# Antibody Fv against a DUF6189 family protein

The target is a DUF6189 family protein from Actinomycetes, and the binder is an antibody Fv whose residues are numbered sequentially along each chain.

Target sequence: MEIRELAELTGRVIDRVVPRLEARGSAARYAESIRGANRAGEWQIALESLVGVLADEGIAVTADDHRDLTRLFDHFARSRSADVRSRAELGRSDLDKVVVS

Starting design, heavy and light chains: VH: DVQLQESGPSLVKPSQTLSLTCSVTGDSITIGWWSWIRKFPGNRLEYMGYVNYNGDTVYNPSLKSRISITRDTSKNQYYLDLNSVTTEDTATYYCANLADGYWGQGTLVTVSA VL: DIVLTQSPATLSVTPGNSVSLSCRASQSIRQFLHWYQQKSHESPRLLIKYASKLASGIPSRFRGRGRGTRFRLSINSVETEDFGMYFCQQNHSLRRTFGGGTKLEIK

A model of the two together, with the target as the first chain:
């Protein structure tokens, strides 16, 4: 996945999914942090935070969003950096817990 | 294996700019997060900031008007500039890749008239 | 910014006994917490990554636990080489932060 595609897909997923956090009082406080990380080019941090909140709060996503998130974490799992790969493993574990509706 | 080595002056006068270099071997600074950390006398660690795989930077808010972290990917080096130093900036400065546990040996920088 | 609060500030222990160090985050950082040891005149050494994963070369007497806002580092049967400073560090947010540290010293 090229860097431009990574940035664009991340932005689209965040735009579609973060509103679900904003609709939940207990999760709404994380929305700006996630959007801020995305704007700063910290896409992995933004996505890890997103799936973590989704899993912890039981917030469902669509099958298409779950598929896009899977593609993004698969991209990070192929990184040459051991740190990036290890974080991707943890994020994928959280994503597996996210409810699909 | 990955090695990080700090270099730069050990003594800087107040109001000057502290400039340090981190030379990295065994891995590319275009992968991951590359940090500067300092340890004050009294063993407190302060995270100063990073430059990441995209070349983006994030700085500790307490330093953001004085700090600049840059890199040269062709030399596989990254740099710290800390402007307008005072004696309170006396510390041991480390470069590090924190998540993978790679640290330089540290360099003591004393700020003194 | 995410504040990490470590307690106690100092912990005195006789070698052979076990200890537990605490780190509390001001908001959820999930498992993105790491533990470092720093002995006098040495660089920090990574002990535990991602709350519970033992770093390469670290003895199994070190164990990390926690998720969310509360984390602990346990050292079973403290050895003399274990004395020094222990720091927690988070990389959940853009701006990484360290805890204030716990000094482990001989009783």
């Amino acid at each position: 996945m090229e860097i431009r595609e990574l940035a664009e897909l991340t932005g689209r997923v965040i735009d579609r999914v973060v509103p679900r956090l904003e609709a939940r009082g207990s999760a709404a406080r994380y929305a700006e942090s996630i959007r801020g990380a995305n704007r700063a080019g910290e896409w992995q941090i933004a996505l890890e935070s997103l799936v973590g909140v989704l899993a912890d709060e039981g917030i469902a996503v669509t099958a298409d969003d779950h598929r896009d998130l899977t593609r993004l974490f698969d991209h990070f799992a192929r990184s040459r950096s051991a740190d990036v790969r290890s974080r991707a493993e943890l994020g994928r574990s959280d994503l597996d817990k996210v409810v699909v509706s | 294996d990955v090695q990080l080595q700090e270099s730069g002056p050990s003594l800087v006068k107040p109001s000057q700019t502290l400039s340090l270099t981190c030379s990295v071997t065994g891995d590319s600074i275009t992968i991951g997060w590359w940090s500067w950390i300092r340890k004050f006398p009294g063993n407190r660690l302060e995270y100063m900031g990073y430059v990441n795989y995209n070349g983006d930077t994030v700085y500790n808010p307490s330093l953001k008007s004085r700090i600049s972290i840059t890199r040269d990917t062709s030399k596989n080096q990254y740099y710290l500039d800390l402007n307008s130093v005072t004696t309170e900036d006396t510390a041991t400065y480390y470069c590090a890749n924190l998540a993978d546990g790679y640290w330089g040996q540290g360099t003591l920088v004393t700020v003194s008239a | 910014d995410i504040v990490l609060t470590q307690s106690p500030a100092t912990l005195s222990v006789t070698p052979g006994n076990s200890v537990s160090l605490s780190c509390r985050a001001s908001q959820s950082i999930r498992q993105f917490l790491h533990w470092y040891q720093q002995k006098s005149h040495e660089s920090p050494r990574l002990l535990i990554k991602y709350a519970s994963k033992l770093a390469s070369g670290i003895p199994s007497r070190f164990r990390g636990r926690g998720r969310g806002t509360r984390f602990r580092l346990s050292i079973n049967s403290v050895e003399t080489e274990d004395f020094g400073m222990y720091f927690c560090q988070q990389n959940h947010s853009l701006r990484r932060t360290f805890g204030g540290g716990t000094k482990l010293e001989i009783k």

All structures and binding effects described here are computed estimates, not measurements, and only experiments could confirm them.

## CDR-H1, CDR-H2 and the light-chain loops

The first design combines heavy Ile31Leu in CDR-H1 with light Lys53Thr in CDR-L2. In the starting design, which is the first baseline, heavy Ile31 packs against target Arg80 and Ser81, while light Lys53 forms a salt bridge with target Glu89. The pair is predicted to bind more weakly, and the baseline stands. The variant's contacts cannot be read reliably, but uncharged threonine cannot replace the salt bridge, which probably contributes.

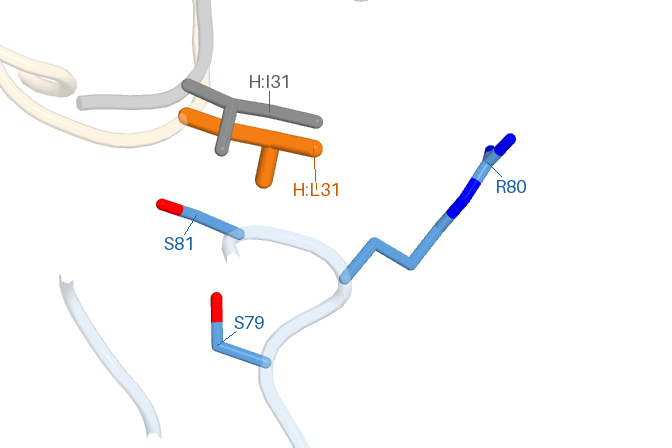
Heavy Ile31Leu near target Ser79, Arg80 and Ser81, with the old side chain gray, the new one orange and the target blue. Throughout, dashed lines are the polar contacts of just the one model drawn; only those that persist from model to model count as bonds in the text.

The next design carries heavy Asn54Tyr in CDR-H2 and light Arg30Lys in CDR-L1. Asn54 packs on target Trp43. Arg30 packs on Gly52, hydrogen-bonds to its backbone, and forms salt bridges with target Asp56 and Asp94. This design ranks worse than the baseline, so neither mutation is kept. Its modelled interface is uncertain. Lysine preserves the positive charge at light 30, so loss of charge there is unlikely to be the explanation.

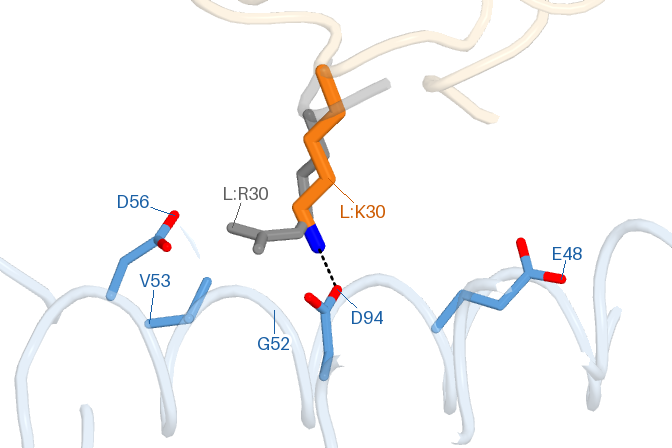
Light Arg30Lys near target Glu48, Gly52, Val53, Asp56 and Asp94.

Two light-chain aromatics change together next: Phe32Leu in CDR-L1 and Tyr50Lys in CDR-L2. Phe32 packs on target Glu48 and Arg87. Tyr50 packs on Ser86, Arg87 and Leu90 and hydrogen-bonds to Asp83. The double mutant is predicted to destabilize the complex strongly, and the baseline is unchanged. No dependable contacts emerge for the new side chains. A plausible reason is that both aromatic rings are lost from the surface around Arg87.

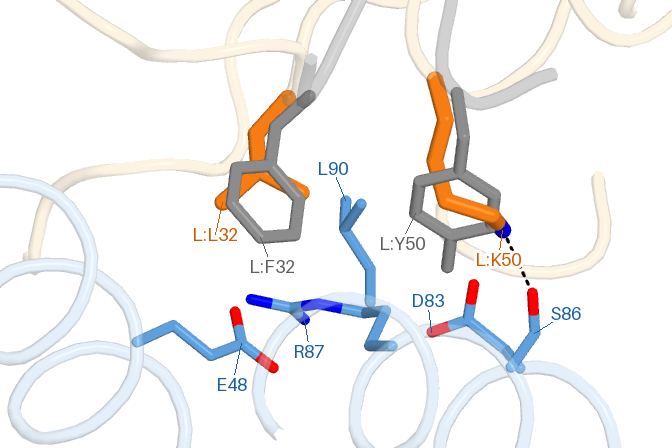
Light Tyr50Lys and Phe32Leu near target Glu48, Asp83, Ser86, Arg87 and Leu90.

Light Lys53Leu and light Asn91Ser form the following design. Lys53 pairs with target Glu89, and Asn91, in CDR-L3, hydrogen-bonds to Arg87 through both its backbone and its side chain. The combination scores far below the baseline and is set aside. The model does not place the replacements confidently, though leucine certainly cannot form a salt bridge with Glu89, a likely part of the loss.

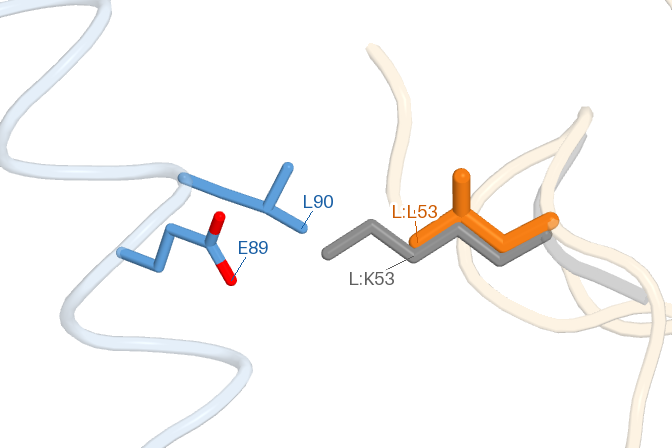
Light Lys53Leu, laid onto the earlier design's pose, near target Glu89 and Leu90.

## CDR-L1, CDR-L3 and the surface around Glu42

Heavy Gly32Lys in CDR-H1 is now paired with light Arg30Ile. Gly32 has no steady target contact; Arg30 has the Gly52, Asp56 and Asp94 contacts described above. Predicted affinity is essentially unchanged, and the baseline stays as it was. Lys32 finds no steady partner, while Ile30 packs on target Ser49 and Gly52. Some heavy-chain contacts with Ser81 and Asp83 disappear. The arginine's salt bridges therefore seem dispensable in this context, although the accompanying mutation could mask a cost.

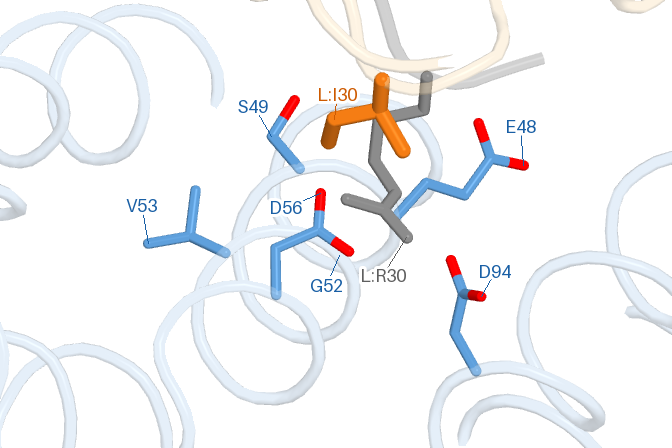
Light Arg30Ile near target Glu48, Ser49, Gly52, Val53, Asp56 and Asp94.

The next pair is heavy Asn52His in CDR-H2 and light Asn91Gly in CDR-L3. Asn52 packs on and hydrogen-bonds to target Glu42, while Asn91 holds Arg87. Together they are expected to reduce affinity, and the baseline is retained. The new contacts are unclear. Glycine has no side chain with which to replace asparagine's hydrogen bond to Arg87, a probable contributor.

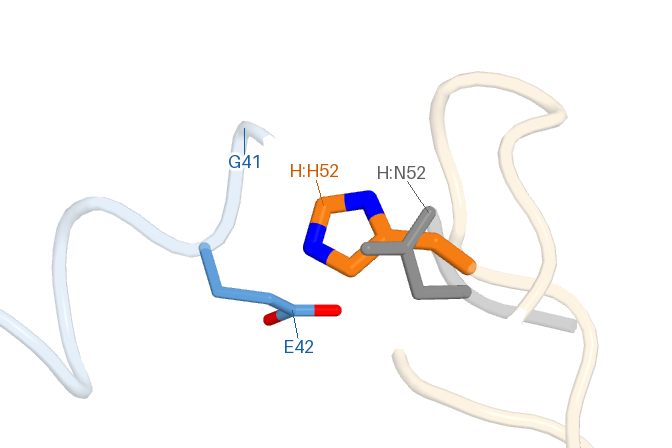
Heavy Asn52His, laid onto the earlier design's pose, near target Gly41 and Glu42.

Light Asn91Asp and light Leu94Ile, both in CDR-L3, come next. Asn91 again starts from its hydrogen bonds to target Arg87, and Leu94 packs on Ala37 and Glu42. This design is predicted to bind much more tightly, and both mutations enter the new baseline. Asp91 keeps the backbone hydrogen bond and adds a salt bridge with Arg87; Ile94 also reaches Ile45. Elsewhere, light Lys49 pairs with Asp83 and light Arg96 with Glu42. The added opposite charge facing Arg87 probably helps, but the two mutations are not separated.

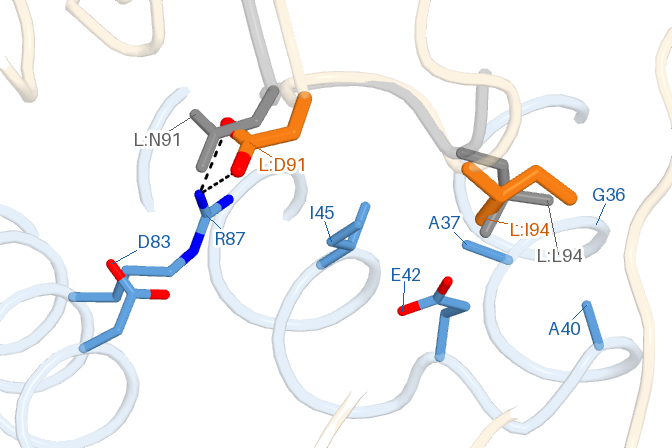
Light Leu94Ile and Asn91Asp near target Gly36, Ala37, Ala40, Glu42, Ile45, Asp83 and Arg87.

Against this baseline, light Arg30Tyr is combined with the reversal light Ile94Leu. Arg30 now packs on target Gly52 and pairs with Asp94, while Ile94 packs on Ala37, Glu42 and Ile45. The result ranks far worse, leaving the baseline intact. Tyr30 packs on Gly52, Val53 and Asp56; Leu94 reaches Ala40 but no longer Ile45. Asp91 also loses its backbone hydrogen bond to Arg87. That loss may matter, but the share due to each mutation is unknown.

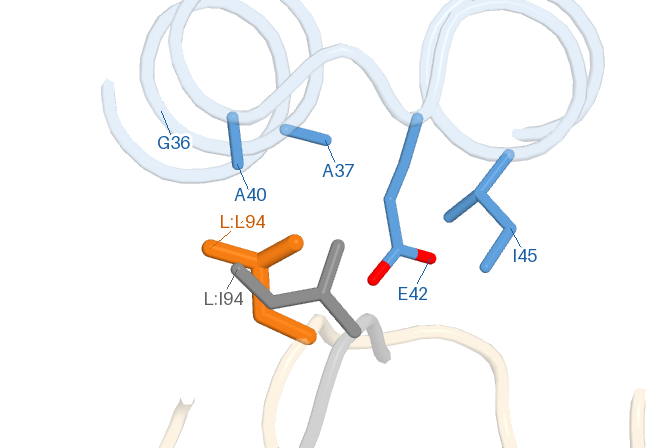
Light Ile94Leu near target Gly36, Ala37, Ala40, Glu42 and Ile45.

## CDR-H3 against Asp83

Two neighbours in CDR-H3 change next, heavy Ala99Ser and heavy Asp100Tyr. Ala99 packs on target Asp83; Asp100 makes only slight contact with Ser81 and Asp83. The design is predicted to bind more weakly, and the baseline holds. Ser99 still packs on Asp83 and gains a hydrogen bond to it, while Tyr100 packs on Ser81. These seemingly favorable contacts do not explain the decline.

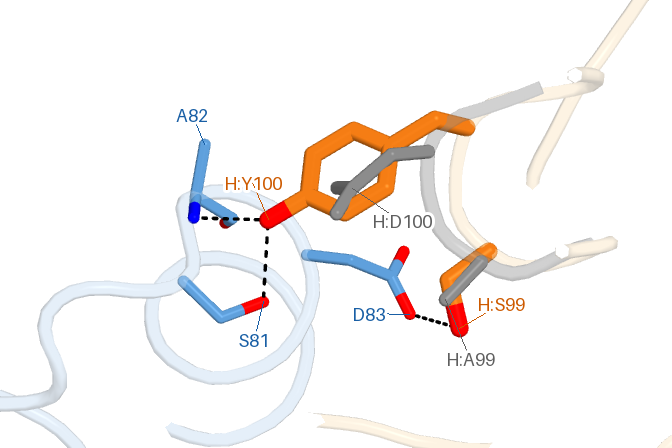
Heavy Asp100Tyr and Ala99Ser near target Ser81, Ala82 and Asp83.

A larger side chain enters the same loop with heavy Ala99Tyr, alongside light Lys53Thr. Ala99 packs on Asp83, whereas Lys53 has no steady contact in this baseline. The pair is predicted to destabilize the complex severely and is not carried forward. The variant's interface is poorly defined. The bulk of tyrosine where alanine sat is a possible cause.

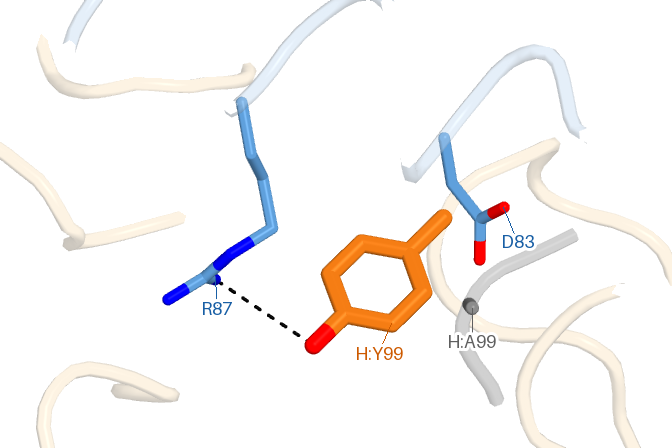
Heavy Ala99Tyr near target Asp83 and Arg87.

Heavy Ala99Asn is then joined to light Gln31Ile in CDR-L1. Ala99 packs on target Asp83 and Gln31 on Leu90. Predicted binding falls far below the baseline, which remains in place. Yet Asn99 still packs on Asp83 and Ile31 on Leu90, so the listed contacts give no reason for so large a loss.

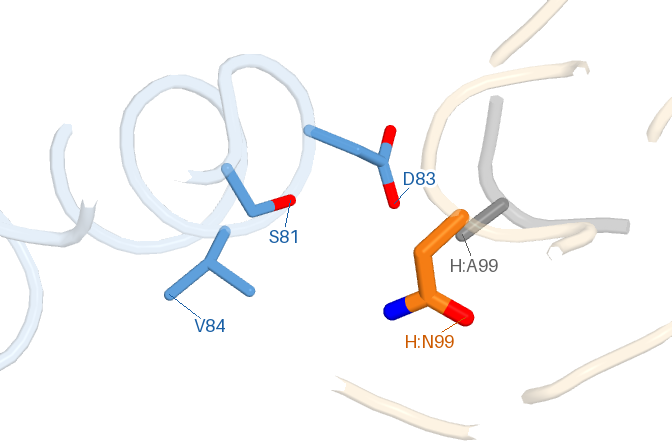
Heavy Ala99Asn near target Ser81, Asp83 and Val84.

## CDR-L3 near Arg87 and Ile45

Light Asp91Gly and light Ser93Pro both alter CDR-L3. Asp91 contributes its salt bridge and backbone hydrogen bond to target Arg87, while Ser93 lightly touches Ile45. This design scores far below the baseline and is dropped. Its contacts are not modelled confidently, but glycine removes the negative charge facing Arg87, a likely part of the penalty.

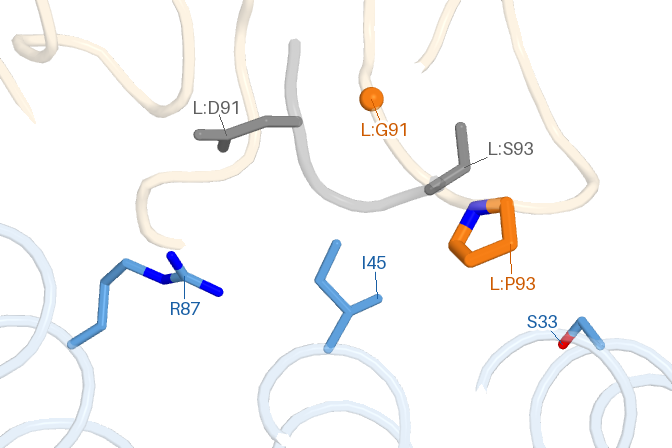
Light Ser93Pro and Asp91Gly near target Ser33, Ile45 and Arg87.

At the edge of the interface, heavy Val58Tyr in CDR-H2 accompanies light Ser93Val. Val58 has a slight contact with target Ala40, and Ser93 has one with Ile45. The combination ranks worse, and the baseline does not change. Tyr58 has no steady contact, while Val93 lightly meets Ser33 and Ile45. Such small differences leave the result unexplained.

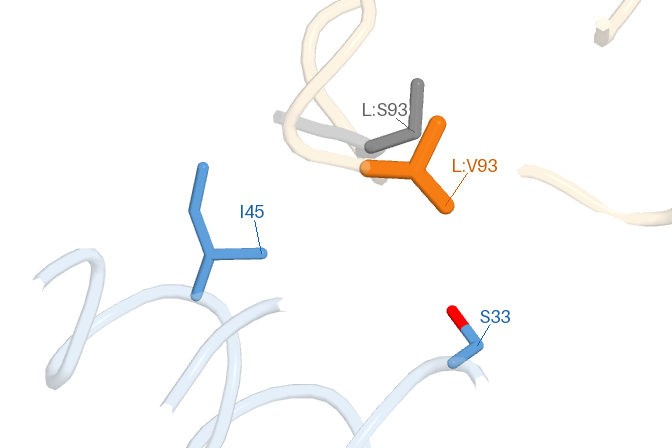
Light Ser93Val near target Ser33 and Ile45.

## CDR-L2 and CDR-H2

Light Tyr50Phe and light Ser52Asp are made together in CDR-L2. Tyr50 packs on target Ser86, Arg87 and Leu90 and hydrogen-bonds to Asp83 and its backbone; Ser52 has no steady contact. The pair is expected to enhance affinity, and both mutations join the baseline. Phe50 keeps all the packing but loses the hydrogen bonds, and Asp52 touches nothing steadily. The aromatic ring thus appears to matter more than the hydroxyl, though the contacts do not show where the gain arises.

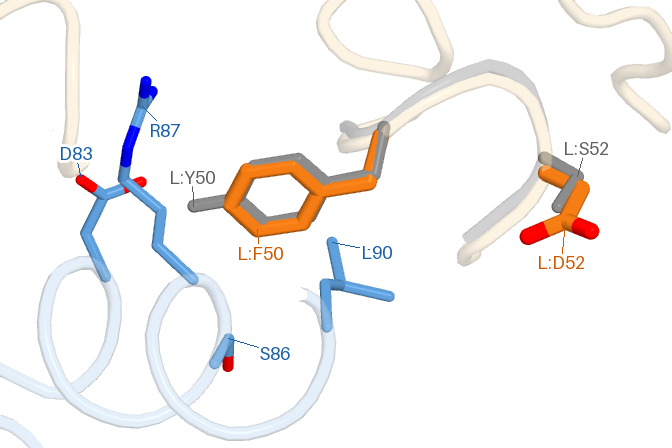
Light Tyr50Phe and Ser52Asp near target Asp83, Ser86, Arg87 and Leu90.

The following design has heavy Asn54Trp in CDR-H2 and light Lys53Arg in CDR-L2. Asn54 only grazes target Ile3 and Trp43, and Lys53 has no steady partner. This version is predicted to stabilize the complex, so both mutations are adopted. Trp54 packs on Ile3 and Trp43, and Arg53 forms a salt bridge with Glu89. Broader aromatic packing and the new charge pair are both plausible sources of the gain.

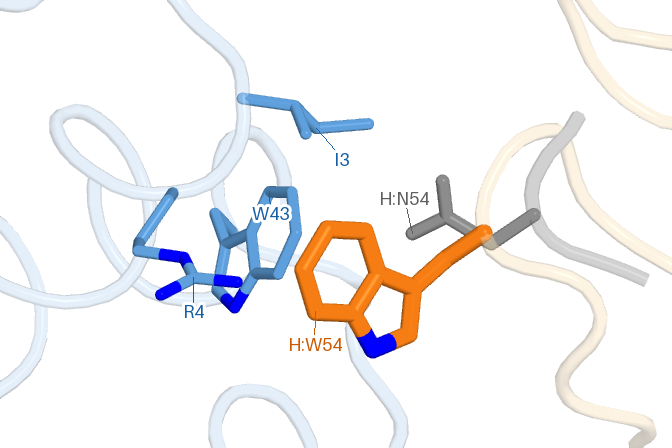
Heavy Asn54Trp near target Ile3, Arg4 and Trp43.

## CDR-H3, CDR-L3 and CDR-H2

Heavy Ala99Lys and light Asp91Gln are introduced together. Ala99 packs on target Asp83. Asp91 pairs with Arg87 and hydrogen-bonds to it through its backbone, despite lying near like-charged Asp83. The design is predicted to bind far more weakly, and the baseline is kept. Gln91 retains the backbone hydrogen bond but not the salt bridge, and Lys99 brings a second positive charge close to Arg87. Both charge changes plausibly hurt.

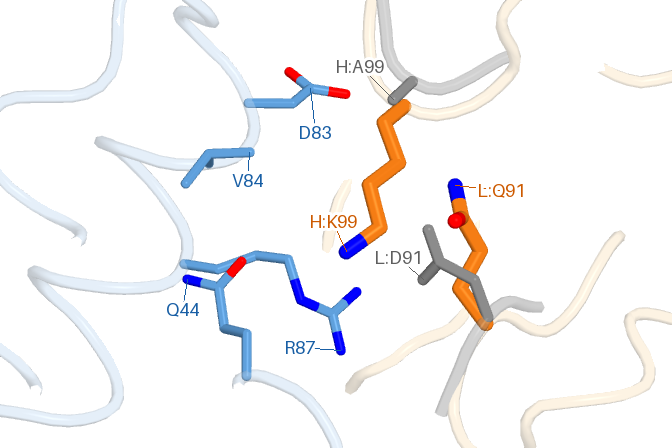
Light Asp91Gln and heavy Ala99Lys near target Gln44, Asp83, Val84 and Arg87.

Heavy Tyr53Ser in CDR-H2 is tested with light Ser93Gly in CDR-L3. Tyr53 packs on target Ile3 and Trp43; Ser93 only skims Ile45. Predicted affinity drops, and neither mutation is accepted. Ser53 has no steady contact, while Gly93 still skims Ile45. Heavy Asn52 gains contact with Glu42, but light Arg96 loses its salt bridge there. Losing the aromatic packing of Tyr53 is a likely factor.

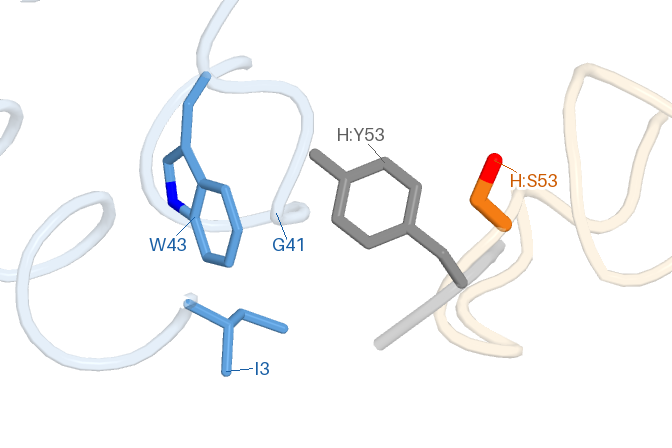
Heavy Tyr53Ser near target Ile3, Gly41 and Trp43.

## The whole complex

The overall best is therefore the baseline with heavy Asn54Trp and light Tyr50Phe, Ser52Asp, Lys53Arg, Asn91Asp and Leu94Ile. It ranks far better than the starting design, with a confidently modelled interface.

Best design, heavy and light chains: VH: DVQLQESGPSLVKPSQTLSLTCSVTGDSITIGWWSWIRKFPGNRLEYMGYVNYWGDTVYNPSLKSRISITRDTSKNQYYLDLNSVTTEDTATYYCANLADGYWGQGTLVTVSA VL: DIVLTQSPATLSVTPGNSVSLSCRASQSIRQFLHWYQQKSHESPRLLIKFADRLASGIPSRFRGRGRGTRFRLSINSVETEDFGMYFCQQDHSIRRTFGGGTKLEIK

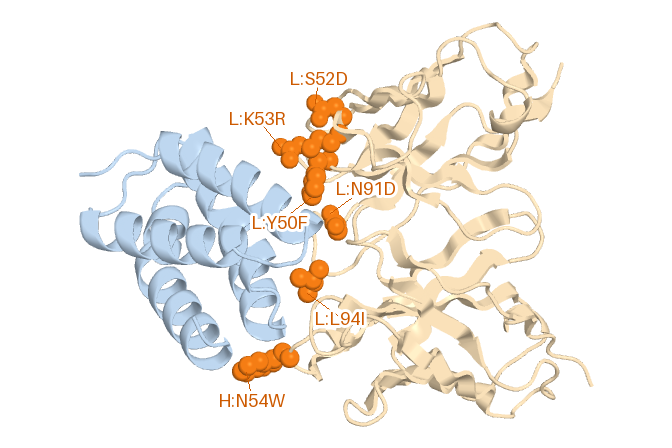
The whole final complex, with the target pale blue, the binder pale orange and the side chains that differ from the start shown as orange spheres.

## What this target wants from a binder

The predictions favor a negative charge at light 91, facing target Arg87. Aspartate arrives in a much improved design, while serine, glycine and glutamine all appear in weaker ones. Every one of these designs carries a second mutation, so the size of the effect at 91 remains uncertain.

Light 50 favors an aromatic side chain against Ser86, Arg87 and Leu90: phenylalanine is accepted, whereas lysine appears in a much weaker design. Light 53 favors a positive charge near Glu89, with arginine the best supported choice and threonine or leucine best avoided. Isoleucine at light 94 suits the patch formed by Ala37, Glu42 and Ile45, although its benefit over leucine is never isolated.

On the heavy chain, Tyr53 and Trp54 together cover Ile3 and Trp43. Tyrosine at 54 fared worse alongside a light-chain mutation, so the case is for tryptophan specifically, not for any aromatic. At heavy 99, beside Asp83, small alanine is the safest choice, since serine, asparagine, tyrosine and lysine all coincide with weaker predictions.

Light 30 is less settled: isoleucine is roughly neutral in its pairing, while lysine and tyrosine occur in weaker designs. Mutations at light 93 never accompany a gain, but their partners may be responsible. Testing the paired mutations singly would show which of these preferences hold on their own.